# A minibinder against the endoribonuclease YbeY

The target is YbeY, a bacterial endoribonuclease best known for its part in ribosomal RNA maturation. The binder is a helical minibinder of 75 residues, changed by one or two swaps at a time, each variant built on the best design so far, here called the reference. No measured affinities lie behind the outcomes below; they are predictions, and the structures are computed too.

Target sequence: MNENSNLSIAPSDDHEIDVAVQEPDWHASHLDLEDVARTAILQALRMAPLPEEIEGRSIEVSVVLANDDLLQVLNREYRGKDKPTNVLSFAQLDADSPVPEDGPYPVGDIILSYQTIDREAKEQDKFFKDHYTHMLVHGLLHLLGFDHVEEDEANVMESLEIRILENLNIQNPYMENFSMA

Starting binder sequence: MARRRSWRGLSREERRRIFRERRHRAARIILRYVRERGGLSPEEQLEEVFKYLPGIEKFEEDREFIEEEIKKGAQ

In silico complex, binder last:
Amino acid sequence: MNENSNLSIAPSDDHEIDVAVQEPDWHASHLDLEDVARTAILQALRMAPLPEEIEGRSIEVSVVLANDDLLQVLNREYRGKDKPTNVLSFAQLDADSPVPEDGPYPVGDIILSYQTIDREAKEQDKFFKDHYTHMLVHGLLHLLGFDHVEEDEANVMESLEIRILENLNIQNPYMENFSMA
Amino acid sequence: MARRRSWRGLSREERRRIFRERRHRAARIILRYVRERGGLSPEEQLEEVFKYLPGIEKFEEDREFIEEEIKKGAQ
């Protein structure tokens, strides 16, 4: 009894989630990396307030599964920290962007490091799949224009992440910050 | 339900410029990273940049930026 039972899901299927594995170590996760990424990103798109530019449109997101070497270079040049980081996002969402009128709207790129994400999952006692999913949701919200520099922005973004992850059966990733009394 | 907030009083044009500068800076960094492997033609360098930052290929102004950067580095 498998079937597409809901035509309202078709707009979600019109979104293009392109996953490029540029670091072979990602295969050590033994996950269907593309399926996990599609699931995470589609759930976030269903629940996030969308910018006016893309309401009612199909969108395209590129996910680049990379490594510490690339993210260290980007993080050093970008944030002045000569160390890897887990995820960086490069948004293209702009009301004045000259995109083709038909076809999906390119929203941007999410670049992830296997080694950092794997290490963080182990250090934080999380399943790799759950941490990878969280980083995808986090990266997508940045592409949509969410930020956490100011406290009120952080509360909005974190609350949305928690709700999205809950719908994916992933525990609130921010709870452990307060458990070390 | 919260809407996405504007970036602390920045105009749309200022926000677009910041996003474009972020993408273009990343593209330049990736180009340098790609070049460290050596042996790539300008066309191959462009293709490698697209692998790591596929969005650059989608917008003509971003694509033109990286094509020009590649020409500047060709000696």

## The site and the starting interface

The site on YbeY mixes greasy and acidic surface. Target residues L70, V73, L74, E77 and Y78 lie on helices, F90 and A91 on a strand, and Q92 to D96 on the loop that follows. Acidic side chains, among them E60, E77, D94 and D96, are scattered around the greasy patches.

In the starting model, the binder's long helix 1 did much of the work. Its I29, I30 and Y33 covered the target's helical patch, A26 sat against F90, R23 reached the backbone of A91, and R16 and R32 formed salt bridges with D94 and E77. Further along the binder, Y52 lay on Q22 and L70, L53 on F90 and D109, and P54 on S62 and V64. K58 paired with E60, while F59 rested on Q92, S97, V99 and P106.

## E36A

E36 sits near the end of the binder's helix 1, and this variant trimmed it to alanine. Predicted affinity fell sharply, and the reference stayed as it was. E36 had no steady contact with the target, and with A36 the model no longer settled on a trustworthy placement of the binder. The contacts do not explain so large a loss.

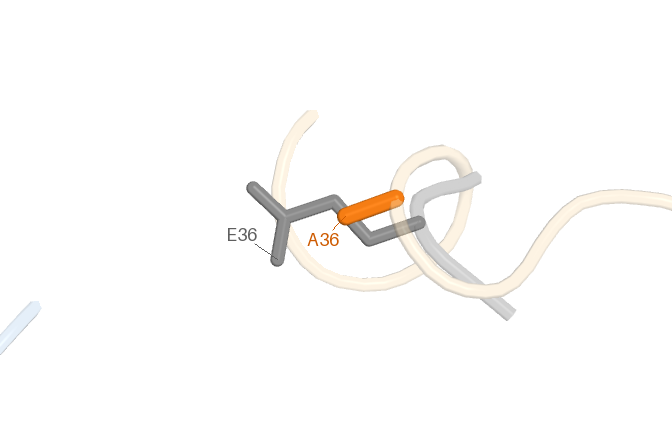
The E36A swap in close-up, with the old side chain gray, the new one orange and target residues blue, though none lies close enough to be drawn. In every panel, a dashed line is a polar contact in that particular model; the description keeps to bonds found in a majority of the models.

## R8H/R15F

Two arginines changed here: R8, in the loop before helix 1, to histidine, and R15, on helix 1, to phenylalanine. The pair was expected to hurt badly and was not kept. Neither arginine held a steady contact beforehand, and the variant gave no dependable pose. One inference is that giving up positive charge is costly beside so acidic a target, but the two swaps cannot be separated.

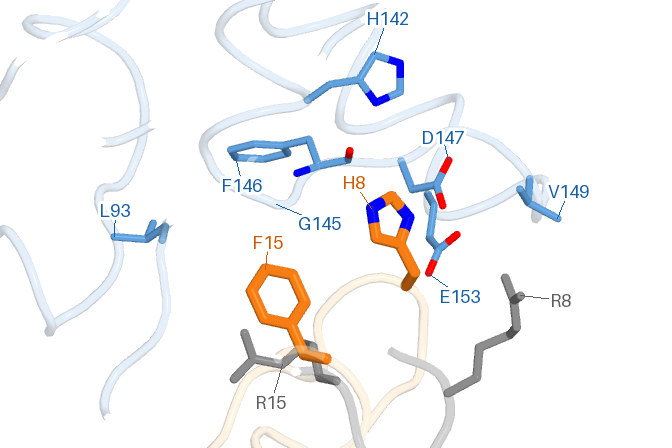
R8H and R15F laid onto the earlier design's pose, near target residues L93, H142, G145, F146, D147, V149 and E153.

## R25N/A26I

These neighbors sit mid-helix 1, where R25 became asparagine and A26 became isoleucine. Predicted affinity dropped steeply, so the reference was unchanged. R25 had used its side chain to hydrogen-bond to the backbone of the target's E77 and had lain against Y78, while A26 touched F90. No reliable interface was modelled for the variant. Asparagine is shorter than arginine and isoleucine bulkier than alanine, so either could be at fault.

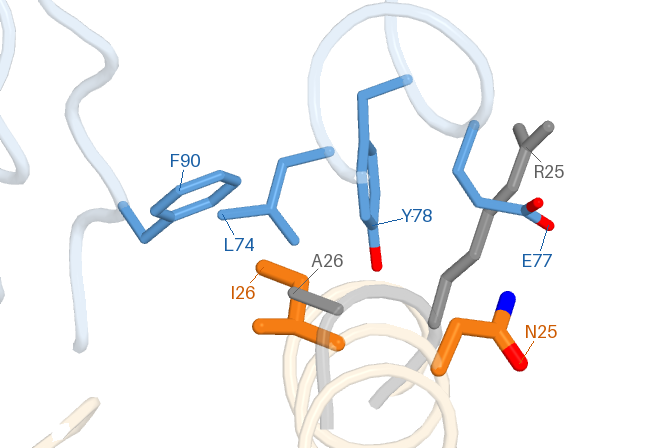
R25N and A26I beside target residues L74, E77, Y78 and F90.

## Y52K

Y52, on the binder's helix 2, was replaced by lysine. The swap was expected to hurt, and by a wide margin; tyrosine stayed. Y52 had rested on the target's Q22 and L70, and the lysine variant yielded no pose worth trusting. Probably a charged, flexible chain is a poor substitute for an aromatic ring against a leucine.

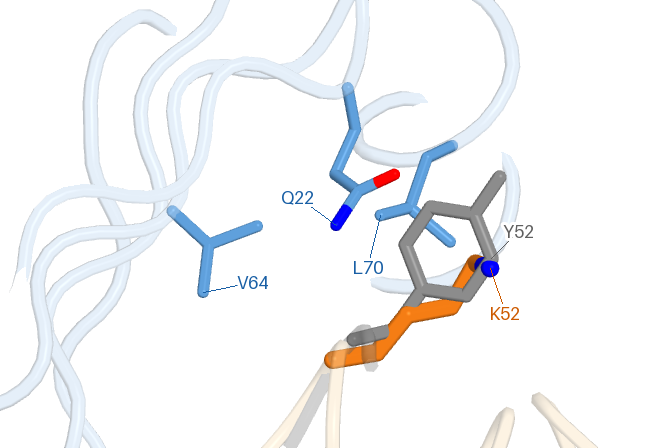
Y52K laid onto the earlier design's pose, near target residues Q22, V64 and L70.

## I56E

On the short helix 3, I56 was exchanged for glutamate. Predicted affinity again fell by a large amount, and the swap was dropped. I56 had only grazed the target's Q92, too little contact to account for the size of the loss, and the model could not place the variant with confidence. Putting a negative charge where a greasy side chain had been is the likeliest culprit, though that is an inference.

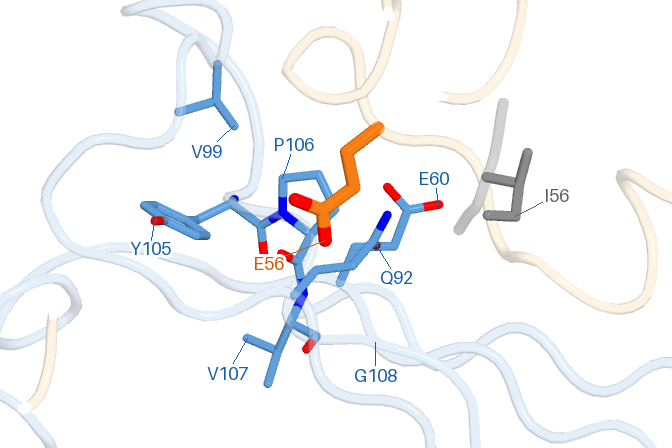
I56E laid onto the earlier design's pose, near target residues E60, Q92, V99, Y105, P106, V107 and G108.

## E57K

The next residue along, E57, went from glutamate to lysine, reversing its charge. Predicted affinity rose, and K57 was carried forward in a new reference. Neither E57 nor K57 held a steady contact with YbeY. The one gain appeared elsewhere, where the binder's R12 formed a salt bridge with the target's E53. The contacts therefore give no direct explanation, though a positive charge may simply suit an acidic target better than a negative one.

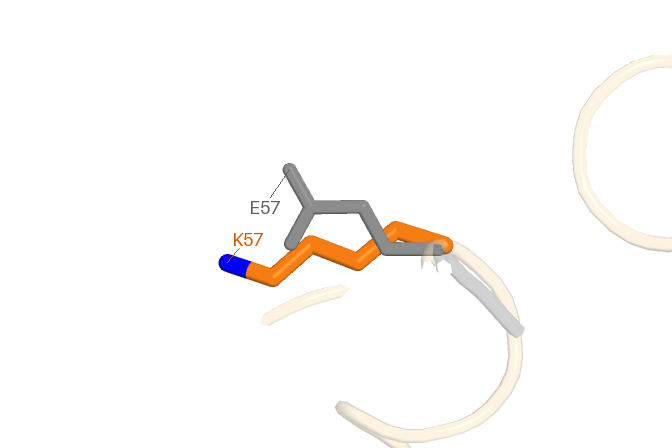
The E57K swap, with no target residue close enough to be drawn.

## F19Q/R25M

Both swaps fell on helix 1: F19 to glutamine and R25 to methionine. Together they were expected to help, and both joined the reference. F19 had packed against the target's A91, which Q19 only skimmed. M25 gave up R25's hydrogen bond to the backbone of E77 and its contact with Y78, leaving no steady contact of its own.

Elsewhere, the binder's R8 gained a salt bridge with D152, while W7 lost its contact with G145 and R15 its salt bridge with E53. On paper that is more lost than gained, so the contacts do not explain the improvement, nor do they show which swap mattered.

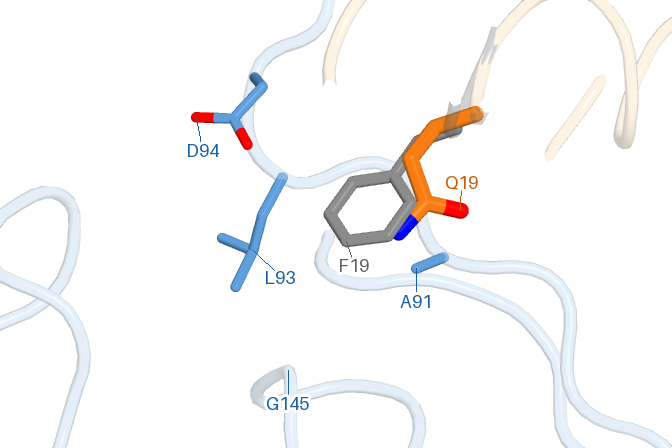
F19Q beside target residues A91, L93, D94 and G145.

## A26I

Isoleucine returned at position 26, this time alone. Predicted affinity fell a long way, and A26 was retained. The small alanine had sat against F90; the larger I26 touched both Y78 and F90, yet the whole pose shifted. S6 lost its hydrogen bond to E153, W7 its contact with D147, and R8 its salt bridge with D152. The extra bulk probably pushed the helix out of place, so a local gain came at a wider cost.

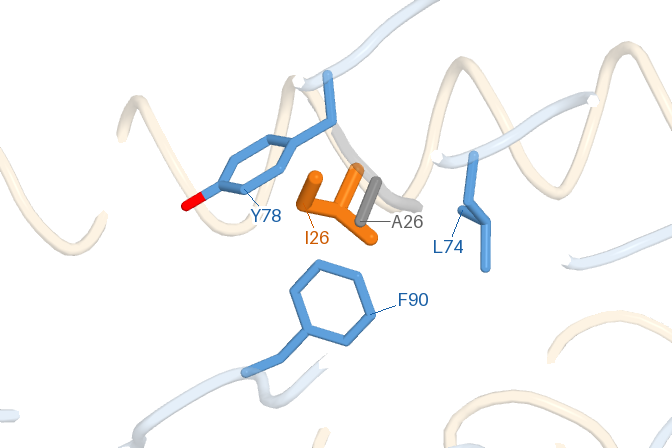
A26I beside target residues L74, Y78 and F90.

## K58I/E61R

K58, on helix 3, became isoleucine, and E61, at the start of helix 4, became arginine. The variant was predicted to bind far less well, and the reference held. K58 had formed a salt bridge with the target's E60 and lain against P106. E61 sat uncomfortably near D96, another acid, so arginine there looked reasonable on charge grounds. No convincing pose emerged, however. Losing the lysine's charge opposite E60 is a plausible cause, but E61R was never tested alone.

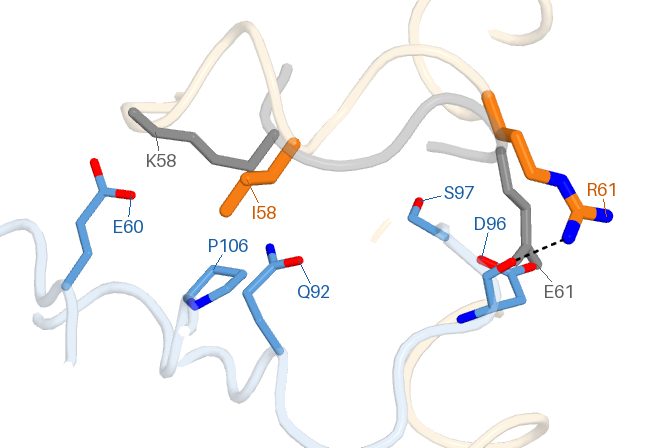
K58I and E61R beside target residues E60, Q92, D96, S97 and P106.

## R16Y

R16, on helix 1, was swapped for tyrosine. Predicted affinity hardly moved, and R16 was kept. The arginine had made a salt bridge with D96, packed on D94 and hydrogen-bonded to that residue's backbone. Y16 instead hydrogen-bonded to E53 and packed on E53, L93, D94 and A95. It seems that broader aromatic contact roughly paid for the lost charge pairing.

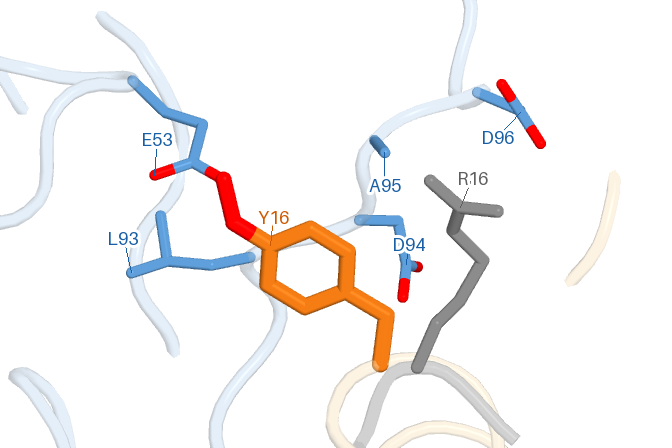
R16Y beside target residues E53, L93, D94, A95 and D96.

## F59M

F59, in the loop after helix 3, was replaced by methionine. This, too, left predicted affinity about level, and the phenylalanine remained. M59 kept the contacts with Q92, A95, S97 and P106 and lost only the one with V99. Small gains appeared nearby, including a hydrogen bond from E61 to S97. Both side chains are large and greasy, which probably explains the near tie.

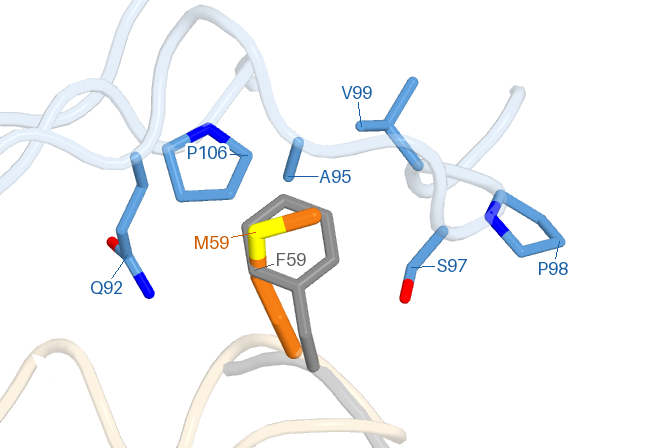
F59M beside target residues Q92, A95, S97, P98, V99 and P106.

## R5I/R22V

R5, in the leading loop, became isoleucine, and R22, on helix 1, became valine. The pair was expected to do serious harm and was not adopted. R5 had scarcely met V149, but R22 had packed on Y78 and hydrogen-bonded both to that residue and to the backbone of S89. The model offered no dependable pose. Valine's side chain cannot hydrogen-bond, so R22V is the likelier source of the loss, though the pair leaves this open.

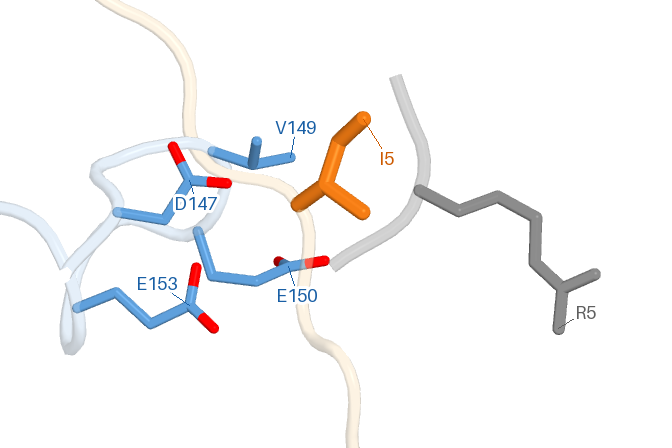
R5I laid onto the earlier design's pose, near target residues D147, V149, E150 and E153.

## A26N/L53V

Here A26 became asparagine and L53, in the loop before helix 3, became valine. Predicted affinity fell heavily, leaving the reference in place. Both original residues had touched F90, and L53 had also lain against D109. The variant's placement could not be trusted. A polar group and a shortened greasy one may both suit F90 less well, but the result does not divide the blame.

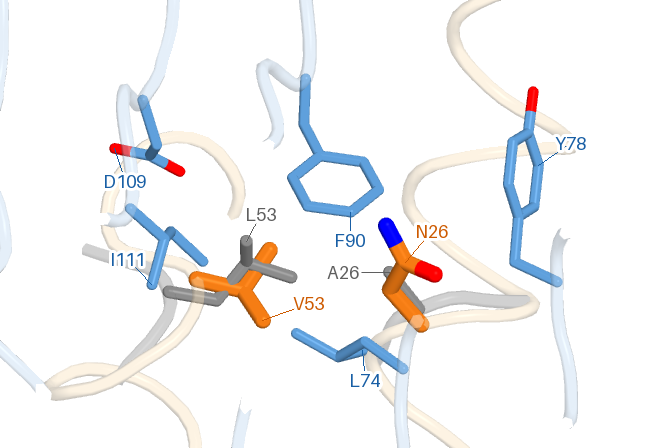
A26N and L53V laid onto the earlier design's pose, near target residues L74, Y78, F90, D109 and I111.

## R22W/I29H

Both swaps were on helix 1, R22 to tryptophan and I29 to histidine. The variant was expected to be much weaker, so neither was kept. W22 still packed on Y78 but lost the hydrogen bonds R22 had made. H29 hydrogen-bonded to E77 but let go of V73 and L74, and R32 lost its salt bridge with E77. New contacts from M25 and D62 did not compensate. Polar histidine probably suits the greasy patch poorly, although R22W may share the blame.

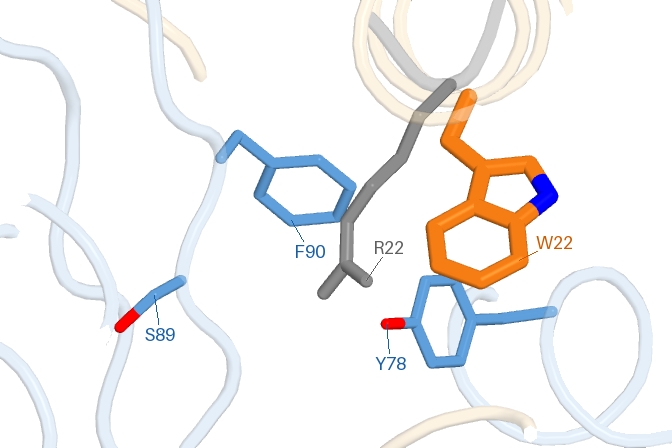
R22W beside target residues Y78, S89 and F90.

## R22D

Position 22 changed once more, now alone, from arginine to aspartate. Predicted affinity rose, and D22 entered the reference. The shorter side chain kept both the hydrogen bond to Y78 and the packing against it, giving up only the link to the backbone of S89. Meanwhile, the binder's Q19 gained a hydrogen bond to the backbone of L93. A compact polar group that still serves Y78 seems to be enough here.

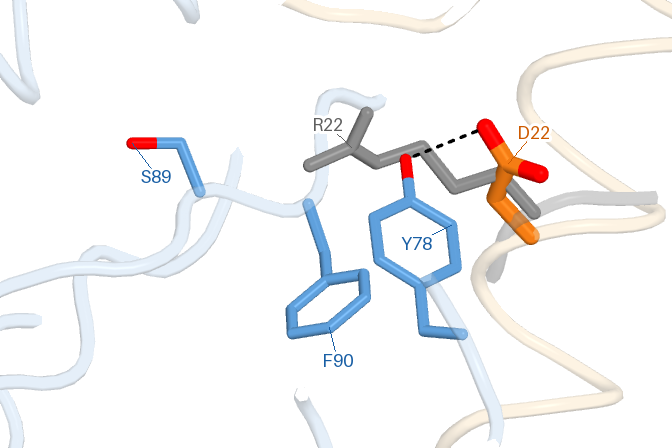
R22D beside target residues Y78, S89 and F90.

## I29H/K51H

Histidine returned at position 29, paired with K51 to histidine on helix 2. Predicted affinity fell, plainly though less drastically than in many earlier variants, and the reference stood. H29 only brushed V73 and E77, where I29 had packed on V73, L74 and E77, and Y33 lost its contacts with D69 and L70. H51 kept the backbone hydrogen bond to Q22 and added packing on it. The weakened greasy contact at I29 is the likelier cause, though the swaps came together.

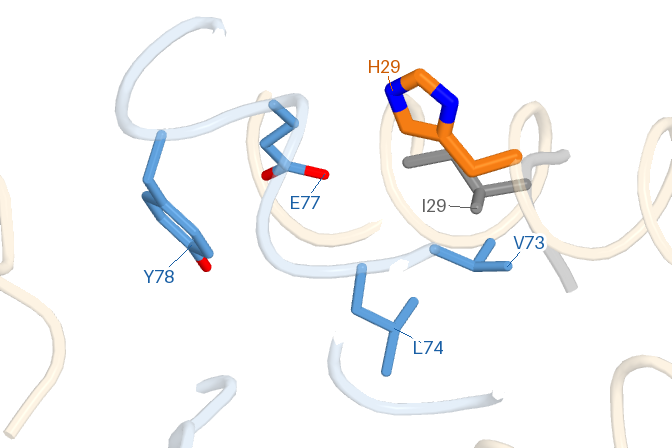
I29H beside target residues V73, L74, E77 and Y78.

## The final design

The best design overall was the R22D variant, which carries F19Q, R22D, R25M and E57K relative to the start. Its predicted affinity is far higher than that of the starting design, and its interface is modelled with confidence.

Final binder sequence: MARRRSWRGLSREERRRIQREDRHMAARIILRYVRERGGLSPEEQLEEVFKYLPGIKKFEEDREFIEEEIKKGAQ

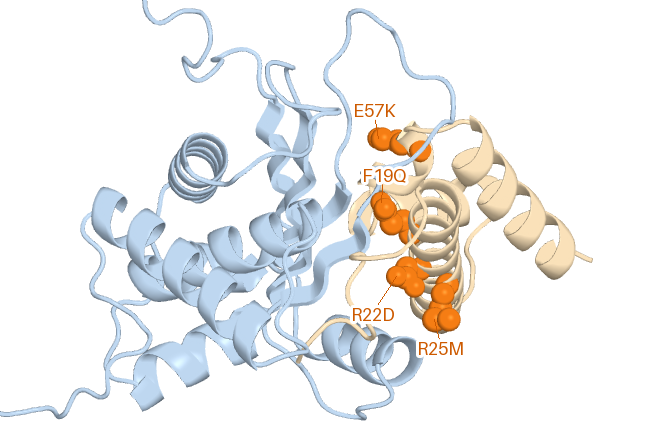
The whole final complex, with the target pale blue, the binder pale orange and the side chains that differ from the start shown as orange spheres.

## What this target wants from a binder

The predictions favor a greasy stripe along helix 1, with I29, I30 and Y33 covering V73, L74 and L70 on the target. Histidine at 29 lost ground both times, each time with a companion swap. Position 26 should stay small: isoleucine alone was strongly disfavored beside F90, and asparagine failed in a pair. An aromatic at 52 is preferred to lysine, and 56 should not take glutamate. Position 59 accepts either phenylalanine or methionine.

Around that stripe, positive side chains suit the target's acids. In the final model R3 pairs with D147, R15 with D94, R16 with D96, R32 with E77 and K58 with E60. Position 16 also tolerates tyrosine, and lysine is favored over glutamate at 57 even without a contact. More arginine is not always better, though: aspartate was preferred at 22, where it still hydrogen-bonds to Y78. Glutamine at 19 and methionine at 25 were favored as a pair, and in the final model Q19 reaches the backbone of Q92, L93 and D94 while M25 packs on Y78.

The swaps to avoid are extra bulk at 26, a charge in place of the greasy or aromatic side chains at 56 and 52, and, more tentatively, the loss of K58. E36 is also best left alone, for reasons the contacts do not reveal.